# Nanobody design review: a Flavobacterium PIN domain nuclease

The target is a PIN domain nuclease from Flavobacterium sp.

Target sequence: MYLLDTNAIIDYLNNKLSSETNILMDNISIPQISIATRIELSILPNADEKQIEIINQYISYCTVFELTEDVVLKIIEIRKKYKIRDFDSIIAATALVHKLTLITSDKDFNNIRKLKIIAPNKL

Starting nanobody, numbered sequentially along the chain: QVQLVESGGGLVQAGGSLRLSCVVSGSVSSFNVMGWYRQAPGKQRELVAAIIGLGRTYYVDSVKGRFTISKDNAKKTVYLQMNSLKPEDTADYFCNLEFPWDSDSDVWGQGTQVTVSS

Folding the sequences together gives this model.
């Protein structure tokens, strides 16, 4: 199934996705995110009280994958092989360990072997 | 473009009921924030009720227990069931679709008048 990154969720909530991607996102009964995405959603700059409430409600419907030992080992493998940001390595490792397709617009993930990616506005 | 069209307003006696409808046209995500606002003459527009995401609701204290917000995603419609109406509920009622990280893109309906006579 799918792992969602921060920008995909924000664009969904702001109705910035295509109608096809909105349908995909609507049909995900339980959204799945990494601990990195959980953190990023909670530290968005300039969020007002209303935005914080909406984000917290969305997170409450999510499965948040923890940093288990197998995820940590995968992070280490990825960080040794690829030049990738810390949080992005957590996201990629989570997707690989749990065999999830990552929904992201970030092209930095495209070079990671075996990682399945869908760009949210290219369906 | 997303558009909102309200209906169901009118004149009603105190203690009566009305059901407002707001039909959404265009493409919109199902996890959104929709609400009903009202504006009495000479007063600022105030939130009455909101439905967040898949069904969490919020109500201003003055309408709790009397008003119910709901939505039908298949019909792309948000409802406000207004029971036990009071003269102080008299106002223009507006449907709103909120885009929290782009408030300049929030969508408003044209409004529907509710008049509650004593």
């Amino acid at each position: 199934m799918y792992l969602l990154d921060t920008n995909a969720i924000i664009d969904y909530l702001n109705n910035k996705l295509s109608s096809e991607t909105n349908i995909l996102m609507d049909n995900i009964s339980i959204p799945q995110i990494s601990i990195a995405t959980r953190i990023e959603l909670s530290i968005l700059p300039n969020a007002d009280e209303k935005q914080i409430e909406i984000i917290n409600q969305y997170i409450s419907y999510c499965t948040v994958f923890e940093l288990t030992e197998d995820v940590v080992l995968k992070i280490i493998e990825i960080r040794k092989k690829y030049k990738i940001r810390d949080f992005d390595s957590i996201i990629a490792a989570t997707a690989l360990v749990h065999k999830l397709t990552l929904i992201t617009s970030d092209k930095d993930f495209n070079n990671i072997r075996k990682l399945k990616i869908i760009a949210p506005n290219k369906l | 473009q997303v558009q909102l069209v309200e209906s169901g307003g009118g004149l009603v006696q105190a203690g009566g009921s009305l059901r407002l409808s707001c039909v959404v046209s265009g493409s919109v995500s199902s996890f959104n924030v929709m609400g009903w606002y009202r504006q009495a003459p000479g007063k600022q527009r105030e939130l009455v009720a909101a439905i967040i995401g898949l069904g969490r609701t919020y109500y201003v204290d003055s309408v709790k227990g009397r008003f119910t917000i709901s939505k039908d995603n298949a019909k792309k419609t948000v409802y406000l069931q207004m029971n036990s109406l009071k003269p102080e509920d008299t106002a223009d009622y507006f449907c709103n679709l909120e885009f929290p990280w782009d408030s300049d893109s929030d969508v408003w309906g044209q409004g529907t008048q509710v008049t509650v006579s004593s």

All structures and binding outcomes here are computed predictions, and none has been checked by experiment.

## Round 1: S30A+L54Y

The binder's Ser30, in CDR1, hydrogen-bonds to target Asp26, while Leu54, in CDR2, only grazes target Tyr61. With S30A+L54Y under evaluation, the nanobody is predicted to bind about as tightly as the starting design, which remains the incumbent.

Ala30 gives up the bonds to Asp26, while Tyr54 rests against Tyr61 and bonds through its backbone to target Gln57. A loss in one loop may be offsetting a gain in the other.

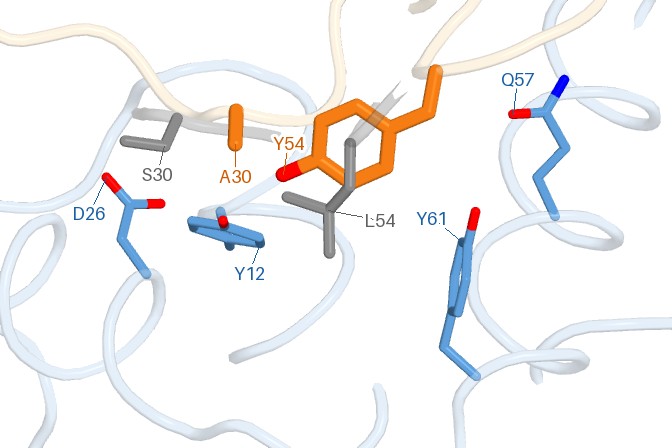
S30A+L54Y, with old side chains in gray, new ones in orange, and target Tyr12, Asp26, Gln57 and Tyr61 in blue. The close-ups each come from a single predicted structure, whose polar contacts are dashed; a bond that most other predictions lack is treated as absent in the text.

## Round 2: F99N+W101Y

In the binder's CDR3, Phe99 lies against target Asn14 and Asn15. Nearby Trp101 nestles among target Ile10, Leu13, Asn14, Leu44, Gln51 and Ile55. F99N+W101Y is worth a look because it is predicted to impair binding, and the incumbent stays.

The variant cannot be placed reliably on the target. Tyrosine probably fills the largely hydrophobic pocket less well than tryptophan, though its effect cannot be separated from that of F99N.

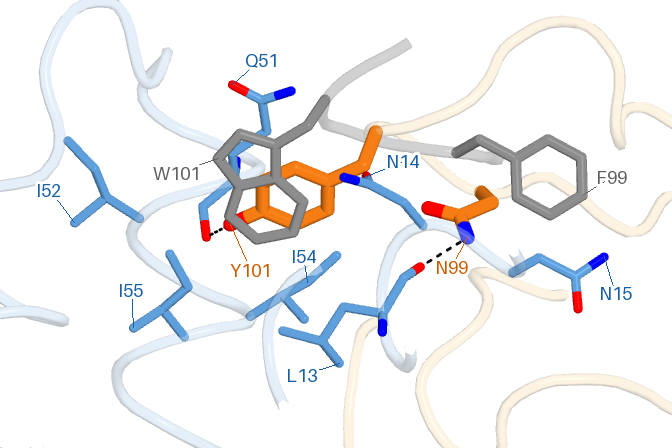
F99N+W101Y beside target residues including Leu13, Asn14, Asn15, Gln51 and Ile55.

## Round 3: A50K

The binder's Ala50, in CDR2, has no lasting contact with the target. If the binder takes on A50K, its engagement is expected to be greatly enhanced, and this variant becomes the incumbent.

The new lysine has no lasting contact either. Elsewhere, binder Ser29 gains a hydrogen bond to target Asn15 as binder Ser27 loses one, and binder Phe31 and Ile52 reach target Ile54 and Glu53, respectively. The effect may be indirect, since these small adjustments do not explain so large a gain.

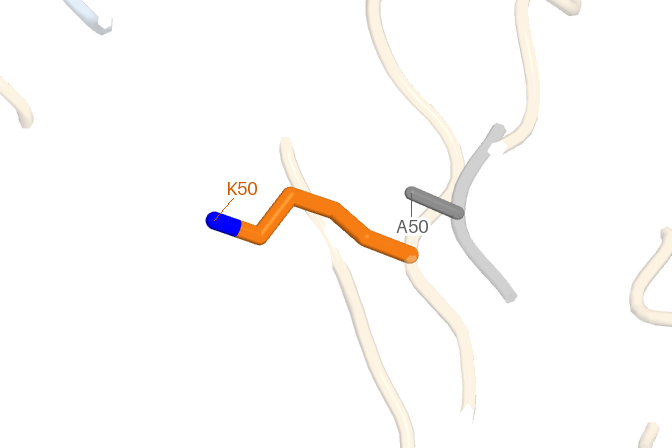
A50K, with no target residue near enough to be drawn.

## Round 4: V28I+F99G

Binder Val28 touches target Asn15, and binder Phe99 covers both Asn14 and Asn15. The pair under evaluation is V28I+F99G, and the result is modelled as a far looser binder than the incumbent. It is dropped.

No dependable complex emerges. Glycine removes the ring and makes the backbone more flexible, which could unsettle CDR3, but the bulkier Ile28 may share the blame.

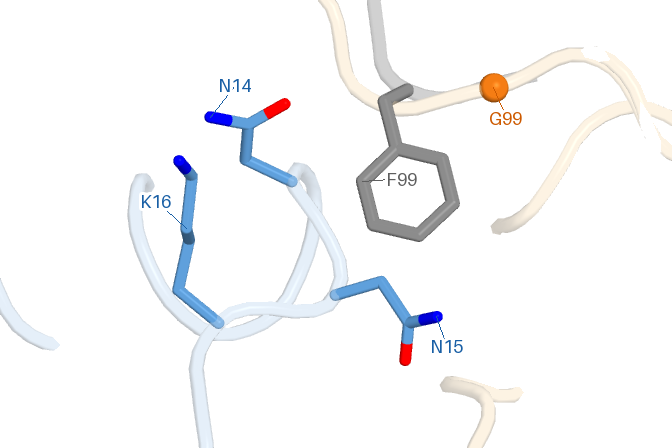
F99G beside target Asn14, Asn15 and Lys16.

## Round 5: L54P+R56S

In the incumbent, Leu54 leans on target Tyr61 and bonds through its backbone to target Gln57. Binder Arg56 only brushes target Glu53 and Gln57. L54P+R56S deserves attention because it greatly improves predicted binding, and both substitutions are carried forward.

The nanobody settles into a different pose. Ser56 hydrogen-bonds to Gln57, using both its side chain and its backbone, and sits against Tyr61, while Pro54 makes only glancing contacts. In CDR1, Ser30 now bonds to target Asn15, and Asn32 takes over from Ser29 in bonding to the backbone of target Tyr12. A stiffer loop with a smaller residue at 56 may allow this new seating, although neither substitution is tested alone.

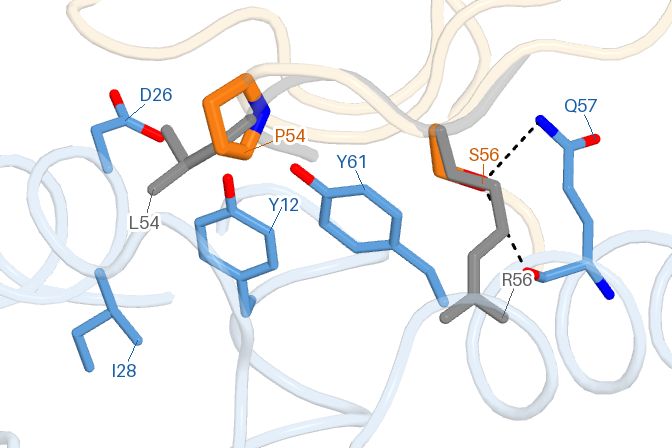
L54P+R56S near target Tyr12, Asp26, Ile28, Gln57 and Tyr61, with the old binder laid onto the new pose.

## Round 6: I52R+E98W+D102L

Binder Ile52 rests on target Ile54 and Gln57. Binder Glu98 forms a salt bridge with the target's Lys50 and bonds through its backbone to target Asn15, while binder Asp102 skims target Asn14. With I52R+E98W+D102L, engagement is expected to be severely impaired, so the incumbent holds.

The variant has no trustworthy bound position. Losing the salt bridge and putting a charge beside hydrophobic Ile54 are both plausible costs, but the three effects cannot be told apart.

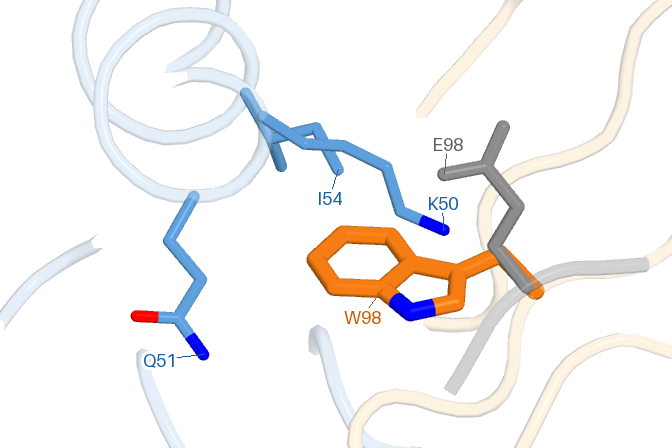
E98W near target Lys50, Gln51 and Ile54, with the variant laid onto the earlier design's pose.

## Round 7: N32V

Binder Asn32 lies against target Tyr12 and hydrogen-bonds to its backbone, as well as to target Asn15 and Asn22. Here it is N32V that is evaluated, and the variant is predicted to bind far more loosely than the incumbent. Asn32 is retained.

Val32 merely touches Asn15. The pose moves, binder Ser30 loses its contacts with Asn15 and Asn22, and binder Ser29 returns to the Tyr12 backbone. Valine's side chain cannot form hydrogen bonds, which suggests that the asparagine amide holds CDR1 in place.

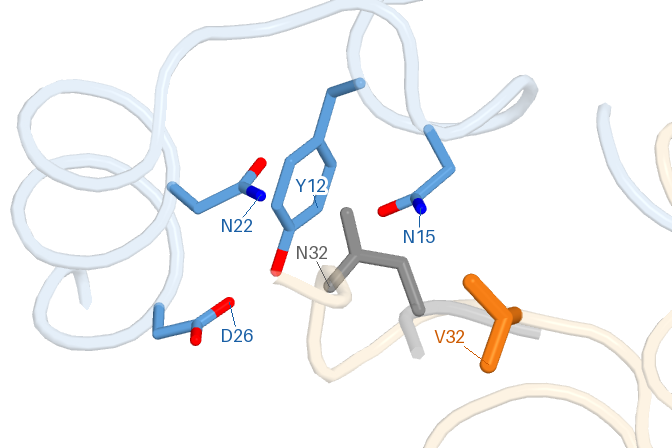
N32V among target Tyr12, Asn15, Asn22 and Asp26.

## Round 8: F99S

The ring of binder Phe99 lies across target Asn14 and Asn15. F99S is worth examining because it hardly moves predicted binding, and the incumbent is unchanged.

Ser99 hydrogen-bonds to Asn15, while binder Asp102 gains a hydrogen bond to Asn14 and a salt bridge with target Lys16. On this polar patch, such bonds may make up for the missing ring.

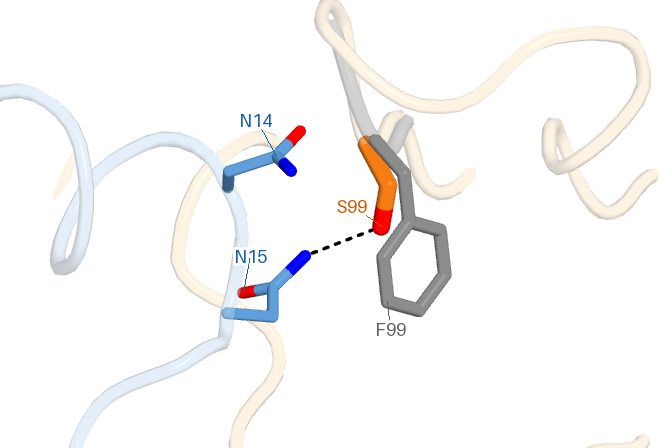
F99S beside target Asn14 and Asn15.

## Round 9: S30I

Binder Ser30 hydrogen-bonds to target Asn15 and touches target Asn22. If the binder takes on S30I, its modelled engagement falls sharply, and the substitution is set aside.

Ile30 finds no stable partner, and the nanobody shifts. Binder Asn32 loses bonds to target Tyr12 and Asn15, while binder Phe31 meets target Leu13 and Tyr58, as it does in the starting design. A branched hydrophobic side chain seems to fit poorly in the polar site that position 30 has occupied since round 5.

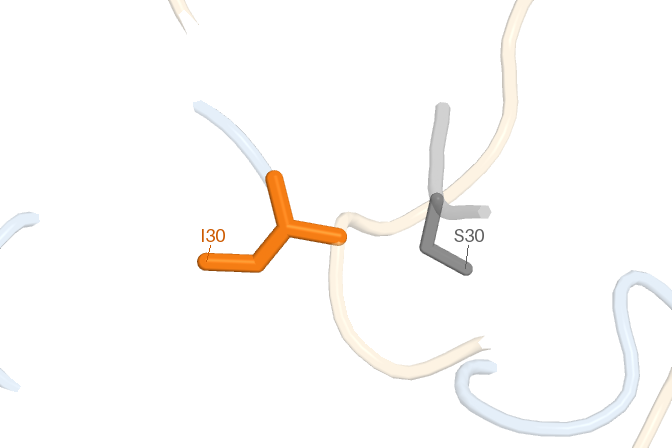
S30I, with the old binder laid onto the new pose and no target residue near enough to be drawn.

## Round 10: N32M+G55Y

Binder Asn32 bonds to target Tyr12, Asn15 and Asn22, whereas binder Gly55 scarcely reaches target Tyr61. Evaluating N32M+G55Y gives a far looser predicted binder than the incumbent, and neither substitution is kept.

Met32 only grazes Asn15. Tyr55 does meet Tyr61, but the pose changes and binder Lys50 and Ser56 lose their backbone bonds to target Gln57. In light of round 7, losing the amide at 32 could be enough to explain the drop, though the bulk of Tyr55 may add to it.

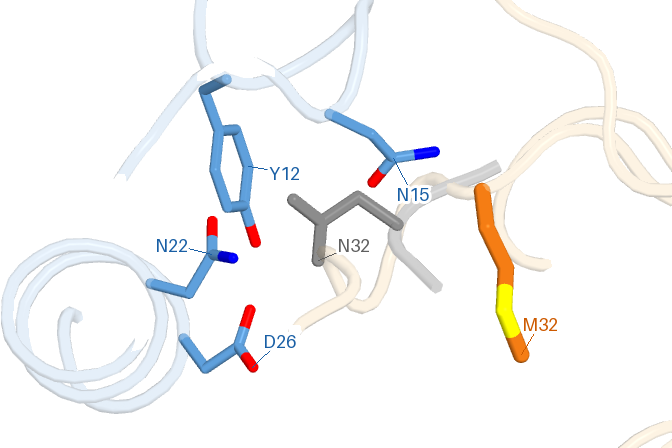
N32M among target Tyr12, Asn15, Asn22 and Asp26.

## Round 11: F99L

Binder Phe99 still spans target Asn14 and Asn15. F99L merits a look because it strongly impairs predicted binding, so phenylalanine stays.

Leu99 touches only Asn15, and binder Glu98 loses its backbone bond to that residue. Binder Asp102 gains the same contacts as in round 8, so those are evidently no guarantee of rescue. Leucine may fall short because it offers the target's amides neither a flat ring nor a side-chain hydrogen bond.

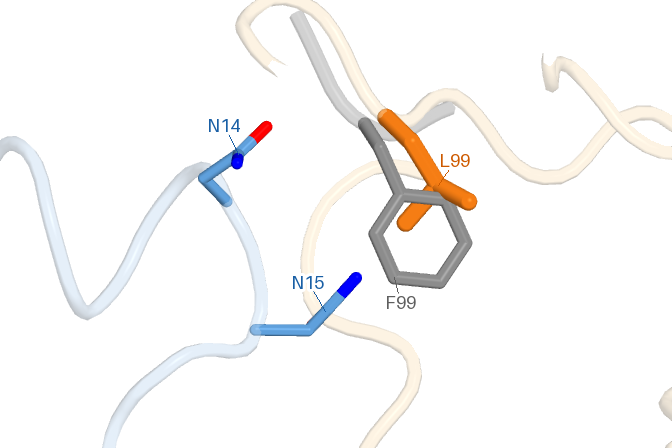
F99L beside target Asn14 and Asn15.

## Round 12: P54L+W101V

Binder Pro54 lightly touches target Tyr12, Asp26, Ile28 and Tyr61. Binder Trp101 sits among target Ile10, Leu13, Asn14, Gln51 and Ile55, with its backbone bonded to Asn14. Should the binder adopt P54L+W101V, its engagement is expected to be much weaker, and the incumbent stands.

No convincing bound arrangement is found, as in the other round that replaces Trp101. Valine is probably too small for the pocket, although restoring Leu54 may also disturb CDR2.

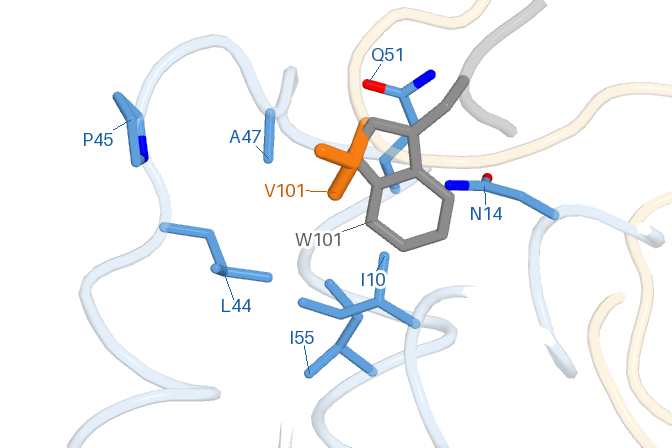
W101V with target residues including Ile10, Asn14, Leu44, Gln51 and Ile55.

## Round 13: V33F

The binder's Val33, in CDR1, makes hydrophobic contact with target Leu13 and Ile54. The substitution under evaluation is V33F, and the result is computed to bind far more loosely than the incumbent. Valine is kept.

Phe33 reaches the same residues, but binder Asn32 loses hydrogen bonds to target Asn15 and Asn22, and binder Lys50 loses its backbone bond to target Gln57. New contacts from binder Ser29 to target Leu17, Ser18 and Ser19 do not compensate. The larger side chain likely pushes neighbouring polar groups out of alignment.

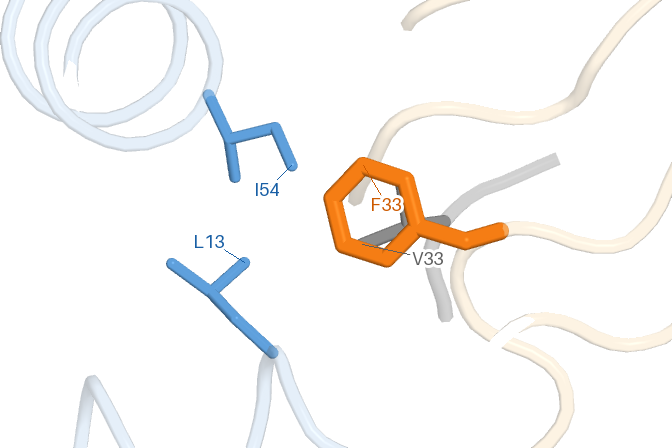
V33F against target Leu13 and Ile54.

## Round 14: S30N+G55A+Y58N

Binder Ser30 contacts target Asn15 and Asn22, binder Gly55 brushes target Tyr61, and binder Tyr58 leans on target Gln57. S30N+G55A+Y58N is worth a look because it improves predicted binding, and the variant becomes the incumbent.

Asn30 lies against Asn15 and Asn22 and hydrogen-bonds to the backbone of target Leu17. Ala55 settles onto Tyr61, Asn58 keeps the contact with Gln57, and Asn73 in the binder's framework gains a bond to target Asp26. The longer polar side chain at 30 and the added methyl at 55 may both help, but no single substitution can be credited.

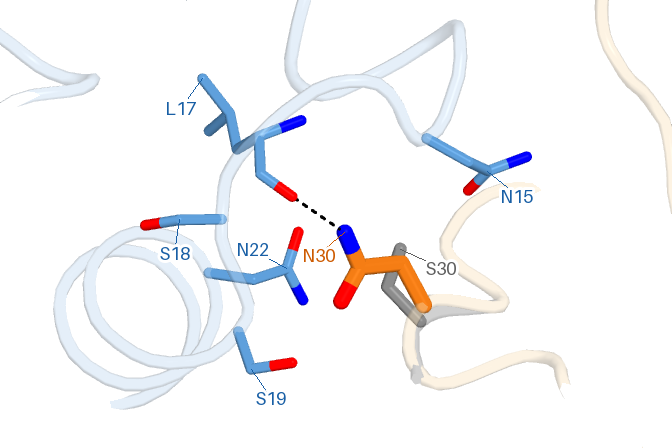
S30N near target Asn15, Leu17, Ser18, Ser19 and Asn22.

## Round 15: F99H

In the new incumbent, Phe99 again rests on target Asn14 and Asn15. If the binder takes on F99H, its engagement is expected to be roughly preserved, and the incumbent stays.

His99 keeps both contacts and adds a hydrogen bond to Asn15, while binder Ser29 loses its bond to target Ser19. Histidine is both flat and polar, consistent with the idea that this patch accepts a ring or a hydrogen-bonding partner.

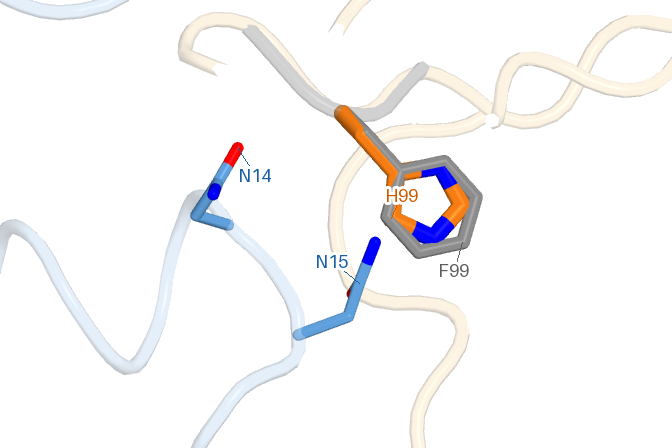
F99H beside target Asn14 and Asn15.

## Round 16: T57A

The binder's Thr57, in CDR2, makes only faint contact with target Gln57. T57A is of interest because it leaves predicted binding about where it is. It is not carried forward.

Ala57 bonds through its backbone to target Tyr61, while binder Ala55 loses contact with that residue and binder Ser29 loses its bond to target Ser19. The threonine side chain appears to contribute little, and these small exchanges may cancel.

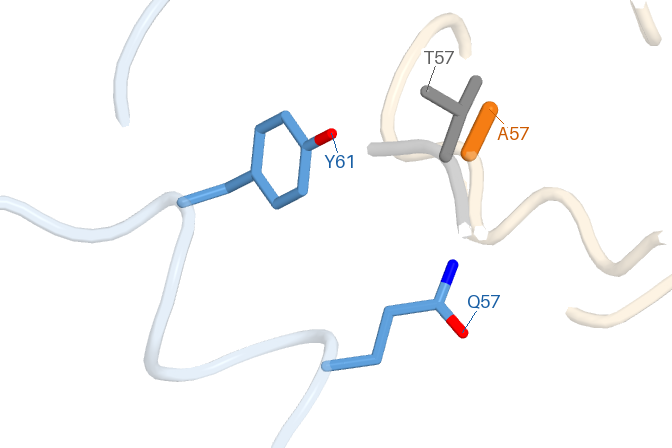
T57A near target Gln57 and Tyr61.

## The resulting design: S30N+A50K+L54P+G55A+R56S+Y58N

The best design overall is the round 14 incumbent, which combines the substitutions of rounds 3, 5 and 14. It is predicted to bind far better than the starting nanobody, and its interface is modelled with confidence.

Final sequence: QVQLVESGGGLVQAGGSLRLSCVVSGSVSNFNVMGWYRQAPGKQRELVAKIIGPASTNYVDSVKGRFTISKDNAKKTVYLQMNSLKPEDTADYFCNLEFPWDSDSDVWGQGTQVTVSS

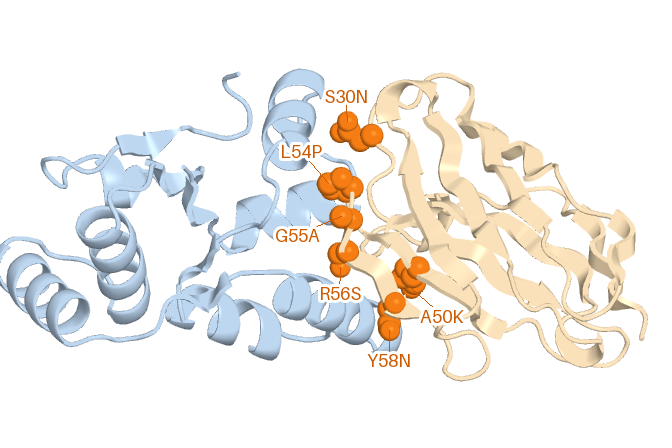
The whole final complex, with the target in pale blue, the binder in pale orange and the side chains that differ from the start as orange spheres.

## What this target wants from a binder

In CDR3, the predictions favor tryptophan at 101, in the pocket lined by target Ile10, Leu13 and Ile55, and glutamate at 98, paired with target Lys50. Both are only replaced alongside other residues, so their importance is inferred. Against target Asn14 and Asn15, position 99 does about equally well with phenylalanine, histidine or serine and much worse with leucine. Asparagine and glycine there appear only in losing pairs.

In CDR1, the predictions favor compact polar side chains facing target Tyr12, Asn15 and Asn22, with asparagine at 32 and asparagine or serine at 30. Position 33 suits a small hydrophobic residue such as valine. In CDR2, they favor Pro54 together with Ser56, which engages target Gln57 and Tyr61. They also favor lysine at binder position 50, for reasons the contacts leave unexplained.

In the final pose, the changes to avoid are hydrophobic side chains at 30 or 32, extra bulk at 33 and probably a smaller residue at 101. The modelled interface depends on a close fit of hydrogen bonds around its hydrophobic contacts, and extra packing does not repay their loss.